# Nanobody variants against a tellurite resistance protein

The target is a tellurite resistance protein from Gammaproteobacteria.

Target sequence: MKKLDRNAALASWFFYQTYGVDKKVSTPQKLHYLSLLLACAKADGDVSQKEMDYFIGAAFARGCTEEMVEALIESETTIDLSTEVVNFIEVNPNAKKSDVLSLLYSAMQVCAADGTYSTEEVNAIRKISSLLGISKEELQKVEDFFAKELSLKQEARVLFVG

Starting nanobody, numbered sequentially along the chain: EVQLLESGGGEVQPGGSLRLSCAASGFSFSYYTMSWYRQAPGKQREWVSTIDKDGNTDYAESVKGRFTISRDNAKNTLYLQMSSLRAEDTAVYYCAKLPIGLYSKDPYDMDYWGQGTLVTVKP

Predicted complex (target, then binder):
């Protein structure tokens, strides 16, 4: 009988629930991905409690251990976005455009955890998209997708929470 | 692709009225904050009015009480009703779109602009 692996089960569930796929990512890929998300949320120098709670949940859902999440949160906050993008590229040299689009989508989710985000956070997302070769038109499509998700969540609150 | 197409400009006498329209396409209009800006010859582009996705409005002091911004989400159209027009209202008027979730009056924060429509108030 195979021993249950909580973190692997969460990661499998997350990718299936979110994107309808069975996907695995290596620990270095996961950590650099999450570091870049956190750097976006820190763009104005501080991360709100709601943004941090969302980030922590997103990291655990992707199968991070408690130690990995603590290391991410405690990491140096002075690393600029350009450096984080370079680190992401070095660990993910074969990243597809869809991987970059999903990264931008996840960054929007973290930065706008309470439904709004700062000019600095918006500009951080724009800067990352440009550095990774994503056009304004492609970024607009991700924004439209995120806008529809927010609308669906509003509908869900009305229907299922009241 | 995102397009913003202004119309409704023209010549008008002082005290007159005009209604500007901005037809939007290529994005989910109803989810975004939209603004009007204007630029007189030789001057900087200045903010005129903003309407958010929920219909909350804001106006520059110079136009408050004379201009009304509105939107028709079913028609993907932004409007600016201008009344009591003055010579200083002469400008090219621009429709502008903000990124999702952002509110700002800074023109650098707009991600898309229309080509503009000219409003001339005769002296």
């Amino acid at each position: 009988m195979k021993k249950l692996d909580r973190n692997a089960a969460l990661a499998s569930w997350f990718f299936y629930q979110t994107y309808g796929v069975d996907k695995k990512v290596s620990t270095p890929q996961k950590l650099h991905y999450l570091s870049l998300l956190l750097a976006c949320a820190k763009a104005d120098g501080d991360v709100s409690q709601k943004e941090m709670d969302y980030f922590i949940g997103a990291a655990f859902a992707r199968g991070c251990t408690e130690e990995m999440v603590e290391a991410l949160i405690e990491s140096e906050t002075t690393i600029d976005l350009s450096t984080e993008v370079v680190n992401f590229i070095e660990v993910n040299p074969n990243a597809k455009k869809s991987d970059v689009l999903s990264l931008l989508y996840s960054a929007m989710q973290v930065c706008a955890a309470d439904g709004t985000y700062s000019t600095e956070e918006v500009n951080a997302i724009r800067k990352i998209s440009s550095l990774l070769g994503i056009s304004k038109e492609e970024l607009q499509k991700v924004e439209d997708f995120f806008a529809k998700e927010l609308s669906l969540k509003q509908e869900a609150r009305v229907l299922f929470v009241g | 692709e995102v397009q913003l197409l202004e119309s409704g400009g023209g010549e008008v006498q002082p005290g007159g009225s005009l209604r500007l329209s901005c037809a939007a396409s290529g994005f989910s209009f109803s989810y975004y904050t939209m603004s009007w800006y204007r630029q007189a010859p030789g001057k900087q582009r200045e903010w005129v009015s903003t309407i958010d996705k929920d219909g909350n409005t804001d106006y520059a002091e110079s136009v408050k009480g004379r201009f009304t911004i509105s939107r028709d989400n079913a028609k993907n159209t932004l409007y600016l009703q201008m009344s009591s027009l003055r010579a200083e209202d002469t400008a090219v008027y621009y429709c502008a779109k903000l990124p999702i979730g952002l509110y700002s009056k800074d023109p650098y924060d707009m991600d898309y602009w229309g080509q503009g429509t000219l409003v001339t108030v005769k002296p």

All structures and binding effects here are computed, not measured.

## Trial 1: S28L

With S28L, in the binder's CDR1, the design comes out far ahead in the prediction. The starting nanobody has no reliable placement on the target, whereas Leu28 lies against target Asp144 and Lys148 and makes a backbone hydrogen bond to Asp144. Leucine probably helps by reaching the nonpolar stretch of the lysine side chain. This variant becomes the current lead.

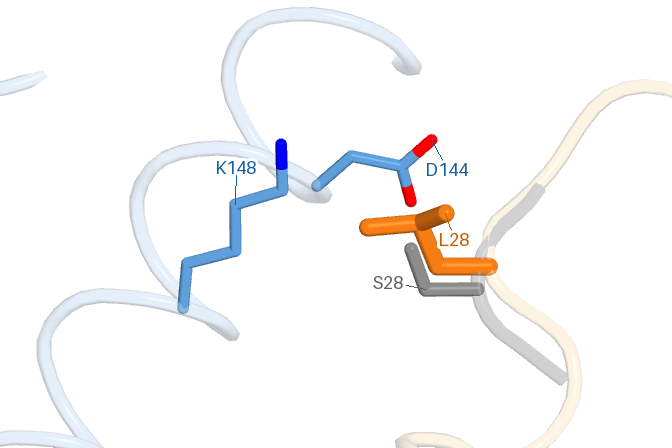
S28L beside target Asp144 and Lys148, with the old side chain in gray, the new one in orange and target residues in blue. Dashes in these pictures mark polar contacts in a single prediction; a bond that most other predictions lack is treated as absent in the text.

## Trial 2: L28A, I100V and P107E

Together, L28A, I100V and P107E score about level with the current lead, which stays. Ala28 loses target Lys148, Val100 keeps the isoleucine's packing partners and adds a backbone hydrogen bond to target Glu143, and position 107 makes no lasting contact either way. Elsewhere the binder gains contacts with target Ala147 and Gln154 but loses others with Lys136 and Gln140. These effects may cancel, so no single change can be called neutral.

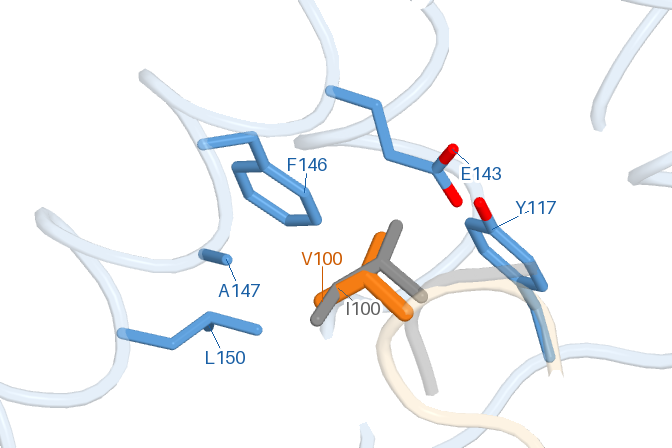
I100V with target Tyr117, Glu143, Phe146, Ala147 and Leu150.

## Trial 3: L102F

The CDR3 change L102F is computed to be strongly unfavorable. Leu102 only grazes target Tyr117, Ser118, Thr119 and Val122, yet with phenylalanine the nanobody can no longer be placed with confidence. The larger, rigid ring may not fit there.

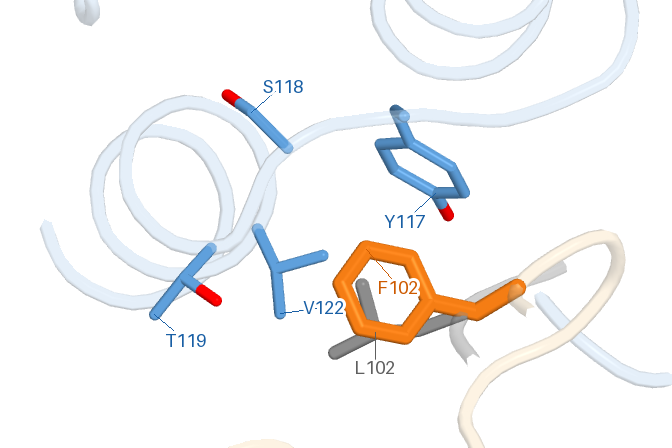
L102F with target Tyr117, Ser118, Thr119 and Val122.

## Trial 4: G101Y

G101Y, also in CDR3, leaves the prediction essentially unchanged and is not kept. Gly101 hardly meets target Tyr117, while the tyrosine rests on target Ala112, Gly115, Tyr117 and Leu150. The contacts do not explain why this extra packing brings no gain.

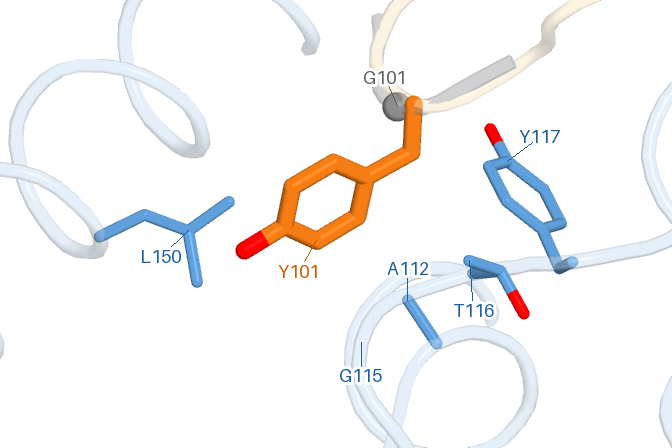
G101Y with target Ala112, Gly115, Thr116, Tyr117 and Leu150.

## Trial 5: G101L

With G101L, the modelled interface improves. In place of the glycine's faint contact, Leu101 packs against target Tyr117 and Leu150, natural partners for a hydrophobic side chain. Since tyrosine reaches both without benefit, shape seems to matter more than bulk. The current lead now carries S28L and G101L.

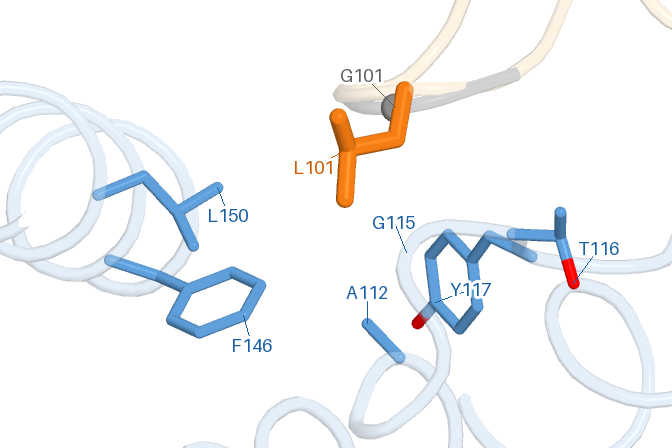
G101L amid target residues including Tyr117, Phe146 and Leu150.

## Trial 6: L28V

L28V scores below the current lead. Valine keeps the backbone hydrogen bond and packing with target Asp144 but falls short of Lys148, which suggests that reach matters. Alanine loses the same contact in trial 2 at no net cost, though the accompanying changes may compensate there.

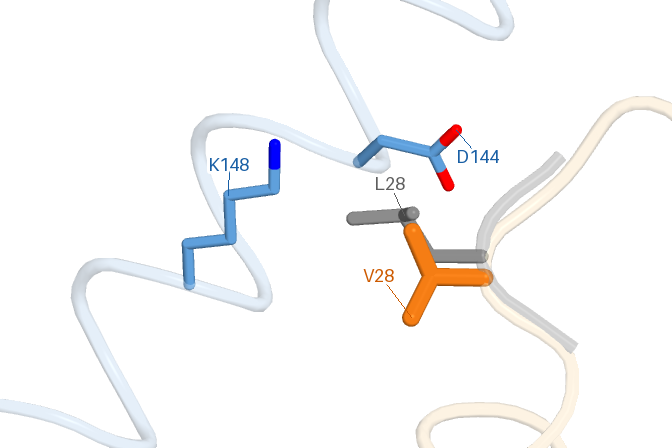
L28V with target Asp144 and Lys148.

## Trial 7: Y32K

Y32K, in CDR1, comes out far behind in the prediction. Tyr32 hydrogen-bonds to target Gln140 and Asp144 and to the backbone of Glu143 and Asp144. Lysine trades this network for a salt bridge with Asp144 and packing on Glu143. A complementary charge on a flexible chain apparently cannot replace the aromatic residue.

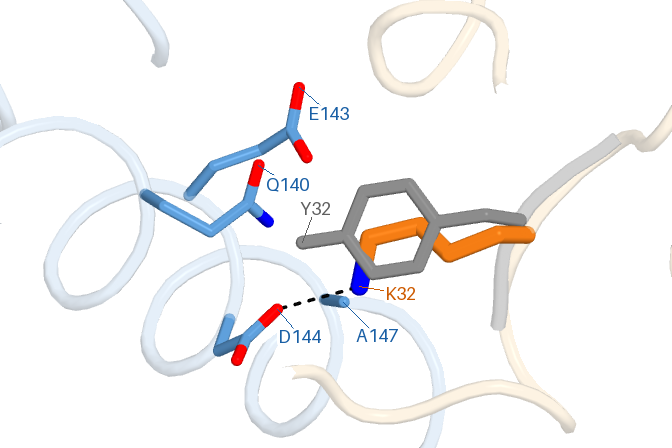
Y32K with target Gln140, Glu143, Asp144 and Ala147.

## Trial 8: L28Y, Y32F and Y108E

The combination of L28Y, Y32F and Y108E is computed to be favorable, and all three enter the current lead. Tyr28 retains the leucine's contacts and adds target Ala147. Phe32 gives up the tyrosine's hydrogen bonds and sits against target Glu143 and Ala147, while binder Tyr31 gains target Leu150. Position 108 only brushes target Arg126, before and after.

A cluster of rings around the small Ala147 side chain is a plausible source of the gain, but this trial cannot divide the credit.

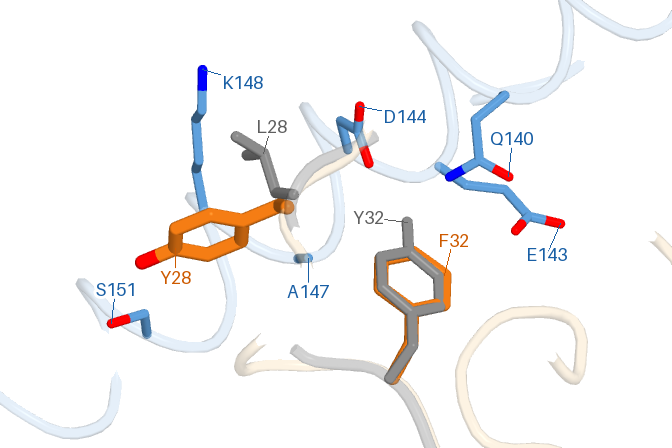
Y32F and L28Y with target Gln140, Glu143, Asp144, Ala147, Lys148 and Ser151.

## Trial 9: P99E, L102M and D111L

Making P99E, L102M and D111L in CDR3 sends the design far below the current lead in the prediction, with no dependable binding pose. Beforehand, Pro99 and Leu102 both lean on target Val122, and Asp111 makes a backbone hydrogen bond to target Lys136 while lying near the like-charged Glu143. Any relief of that repulsion seems outweighed, perhaps by swapping a rigid proline for a charged residue beside a valine. No change is tested alone.

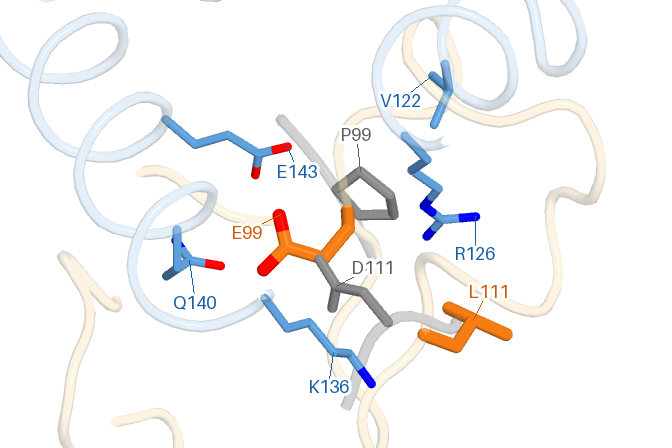
D111L and P99E, laid onto the earlier design's pose, with target Val122, Arg126, Lys136, Gln140 and Glu143.

## Trial 10: Y28I

The modelled interface deteriorates with Y28I. Isoleucine holds on to target Asp144 and Lys148 but misses Ala147, and binder Tyr31 loses target Leu150. This single change supports a contribution from Tyr28, whose broad ring probably covers more of the helix.

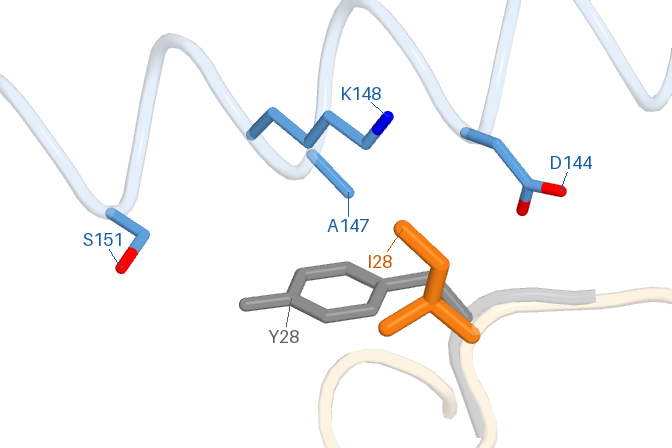
Y28I with target Asp144, Ala147, Lys148 and Ser151.

## Trial 11: Y31D, F32Y and I100V

A variant with Y31D, F32Y and I100V scores far below the current lead. Asp31 keeps target Ala147 but loses Leu150 and Ser151. Val100 loses target Tyr117, Phe146 and the backbone hydrogen bond to Glu143, and binder Tyr28 slips off Ala147. Tyr32 recovers its hydrogen bonds, which evidently do not make up the difference. Because Tyr32 and Val100 are tolerated in earlier designs, Y31D is the likeliest cause, though it is not isolated.

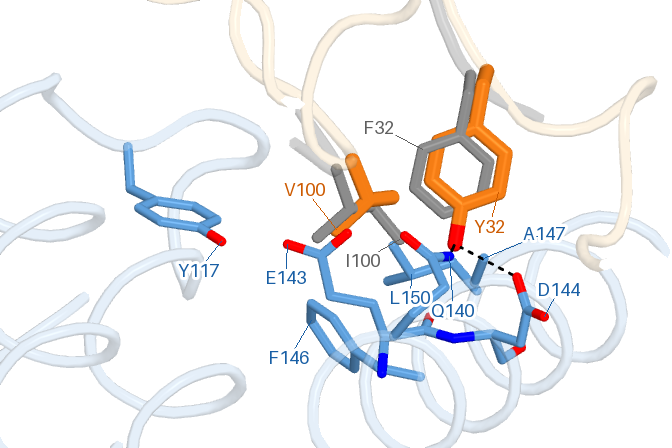
I100V and F32Y with target residues including Tyr117, Glu143, Asp144, Phe146 and Ala147.

## Trial 12: F27Q

F27Q, in CDR1, is computed to be highly unfavorable. Phe27 rests on target Gln140, and with glutamine the model finds no convincing arrangement of the complex. That contact hardly explains so large an effect, so the ring may also support the shape of its own loop.

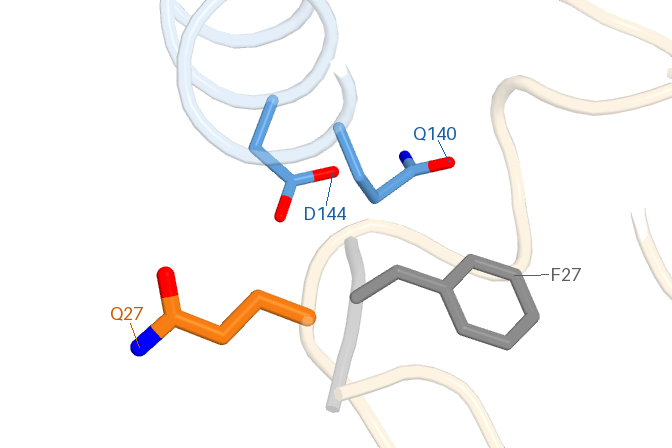
F27Q with target Gln140 and Asp144.

## Trial 13: Y112Q

With Y112Q, at the end of CDR3, the modelled interface deteriorates sharply. Binder Tyr112 lies along target Lys136 and hydrogen-bonds to its backbone, whereas glutamine scarcely reaches it. Binder Ile100 also loses its backbone hydrogen bond to target Glu143, suggesting that the tyrosine helps position the rest of the loop.

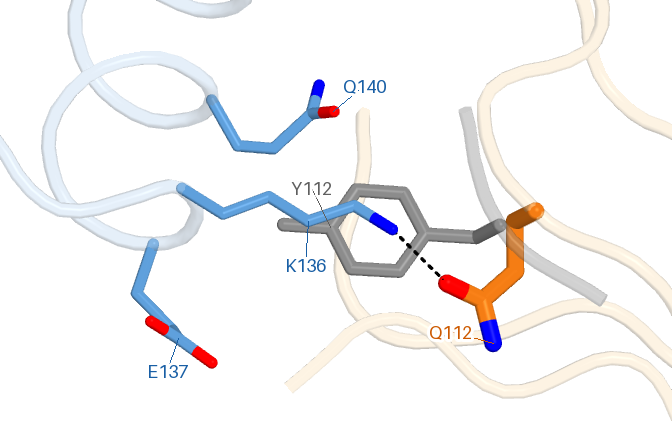
Y112Q with target Lys136, Glu137 and Gln140.

## Trial 14: Y112S

Y112S puts the design far behind in the prediction. Serine has no stable contact with target Lys136 or any other target residue, and the bond from binder Ile100 to target Glu143 again disappears. A hydroxyl appears to be of little use here without the ring that carries it to the target.

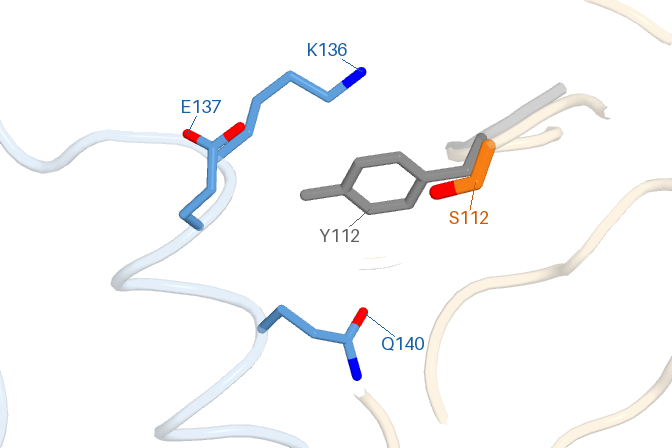
Y112S with target Lys136, Glu137 and Gln140.

## Trial 15: Y31N, L101A and E108Q

Combined, Y31N, L101A and E108Q score far below the current lead, and the pose becomes uncertain. In the current lead, Tyr31 and Leu101 both cover target Leu150, while Glu108 only skims target Arg126. Shrinking the two packing residues is the more plausible cause, but the effects cannot be separated here.

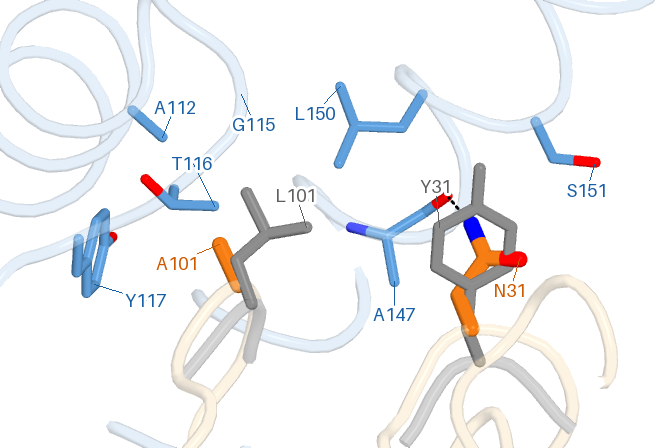
Y31N and L101A with target residues including Tyr117, Ala147, Leu150 and Ser151.

## Trial 16: L101A

On its own, L101A is computed to be very unfavorable. Alanine forms a backbone-to-backbone hydrogen bond with target Tyr117 but gives up the leucine's packing on Tyr117 and Leu150. That hydrophobic contact appears to be worth much more than the new bond, and its loss could be enough to account for trial 15.

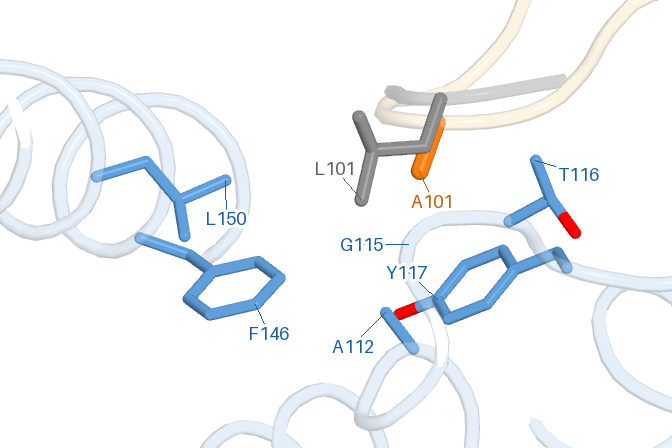
L101A with target residues including Tyr117, Phe146 and Leu150.

## The overall best design

The best design is the one from trial 8, which differs from the start by S28Y, Y32F, G101L and Y108E. It comes out far ahead of the start in the prediction, and its interface is modelled with moderate confidence.

Final sequence: EVQLLESGGGEVQPGGSLRLSCAASGFYFSYFTMSWYRQAPGKQREWVSTIDKDGNTDYAESVKGRFTISRDNAKNTLYLQMSSLRAEDTAVYYCAKLPILLYSKDPEDMDYWGQGTLVTVKP

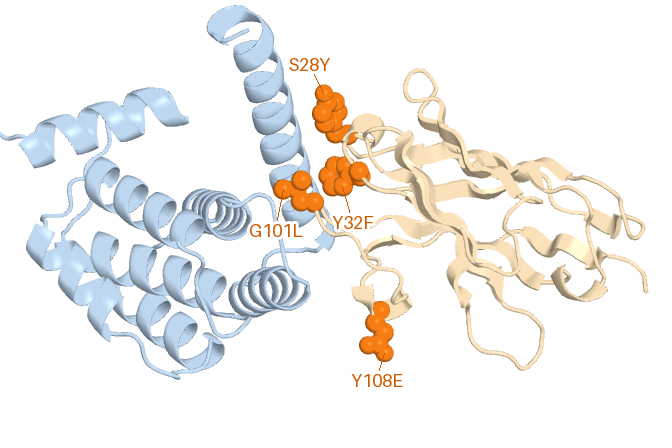
The whole final complex, with the target in pale blue, the binder in pale orange and the side chains that differ from the start as orange spheres.

## What this target wants from a binder

The predictions favor an aromatic CDR1 laid along the target helix from Gln140 to Ser151. Binder Phe27 meets Gln140, while Tyr28, Tyr31 and Phe32 gather around target Ala147. At position 28, tyrosine outperforms isoleucine and leucine outperforms valine. Position 32 accepts either tyrosine or phenylalanine, but lysine fares badly despite the nearby acidic residues.

In CDR3, they favor hydrophobic side chains of fitting size. Leucine suits position 101, against target Tyr117 and Leu150, where alanine loses heavily and tyrosine offers nothing over glycine. Leucine is preferred to phenylalanine at 102, beside target Val122, and tyrosine to glutamine or serine at 112, against target Lys136. Binder Pro99 and Ile100 also pack at the interface, although neither is varied alone, and Glu108 has no demonstrated role.

The changes to avoid, on these predictions, are those that replace the interface's rings and leucines with small or polar residues, even when a new salt bridge or hydrogen bond comes in exchange.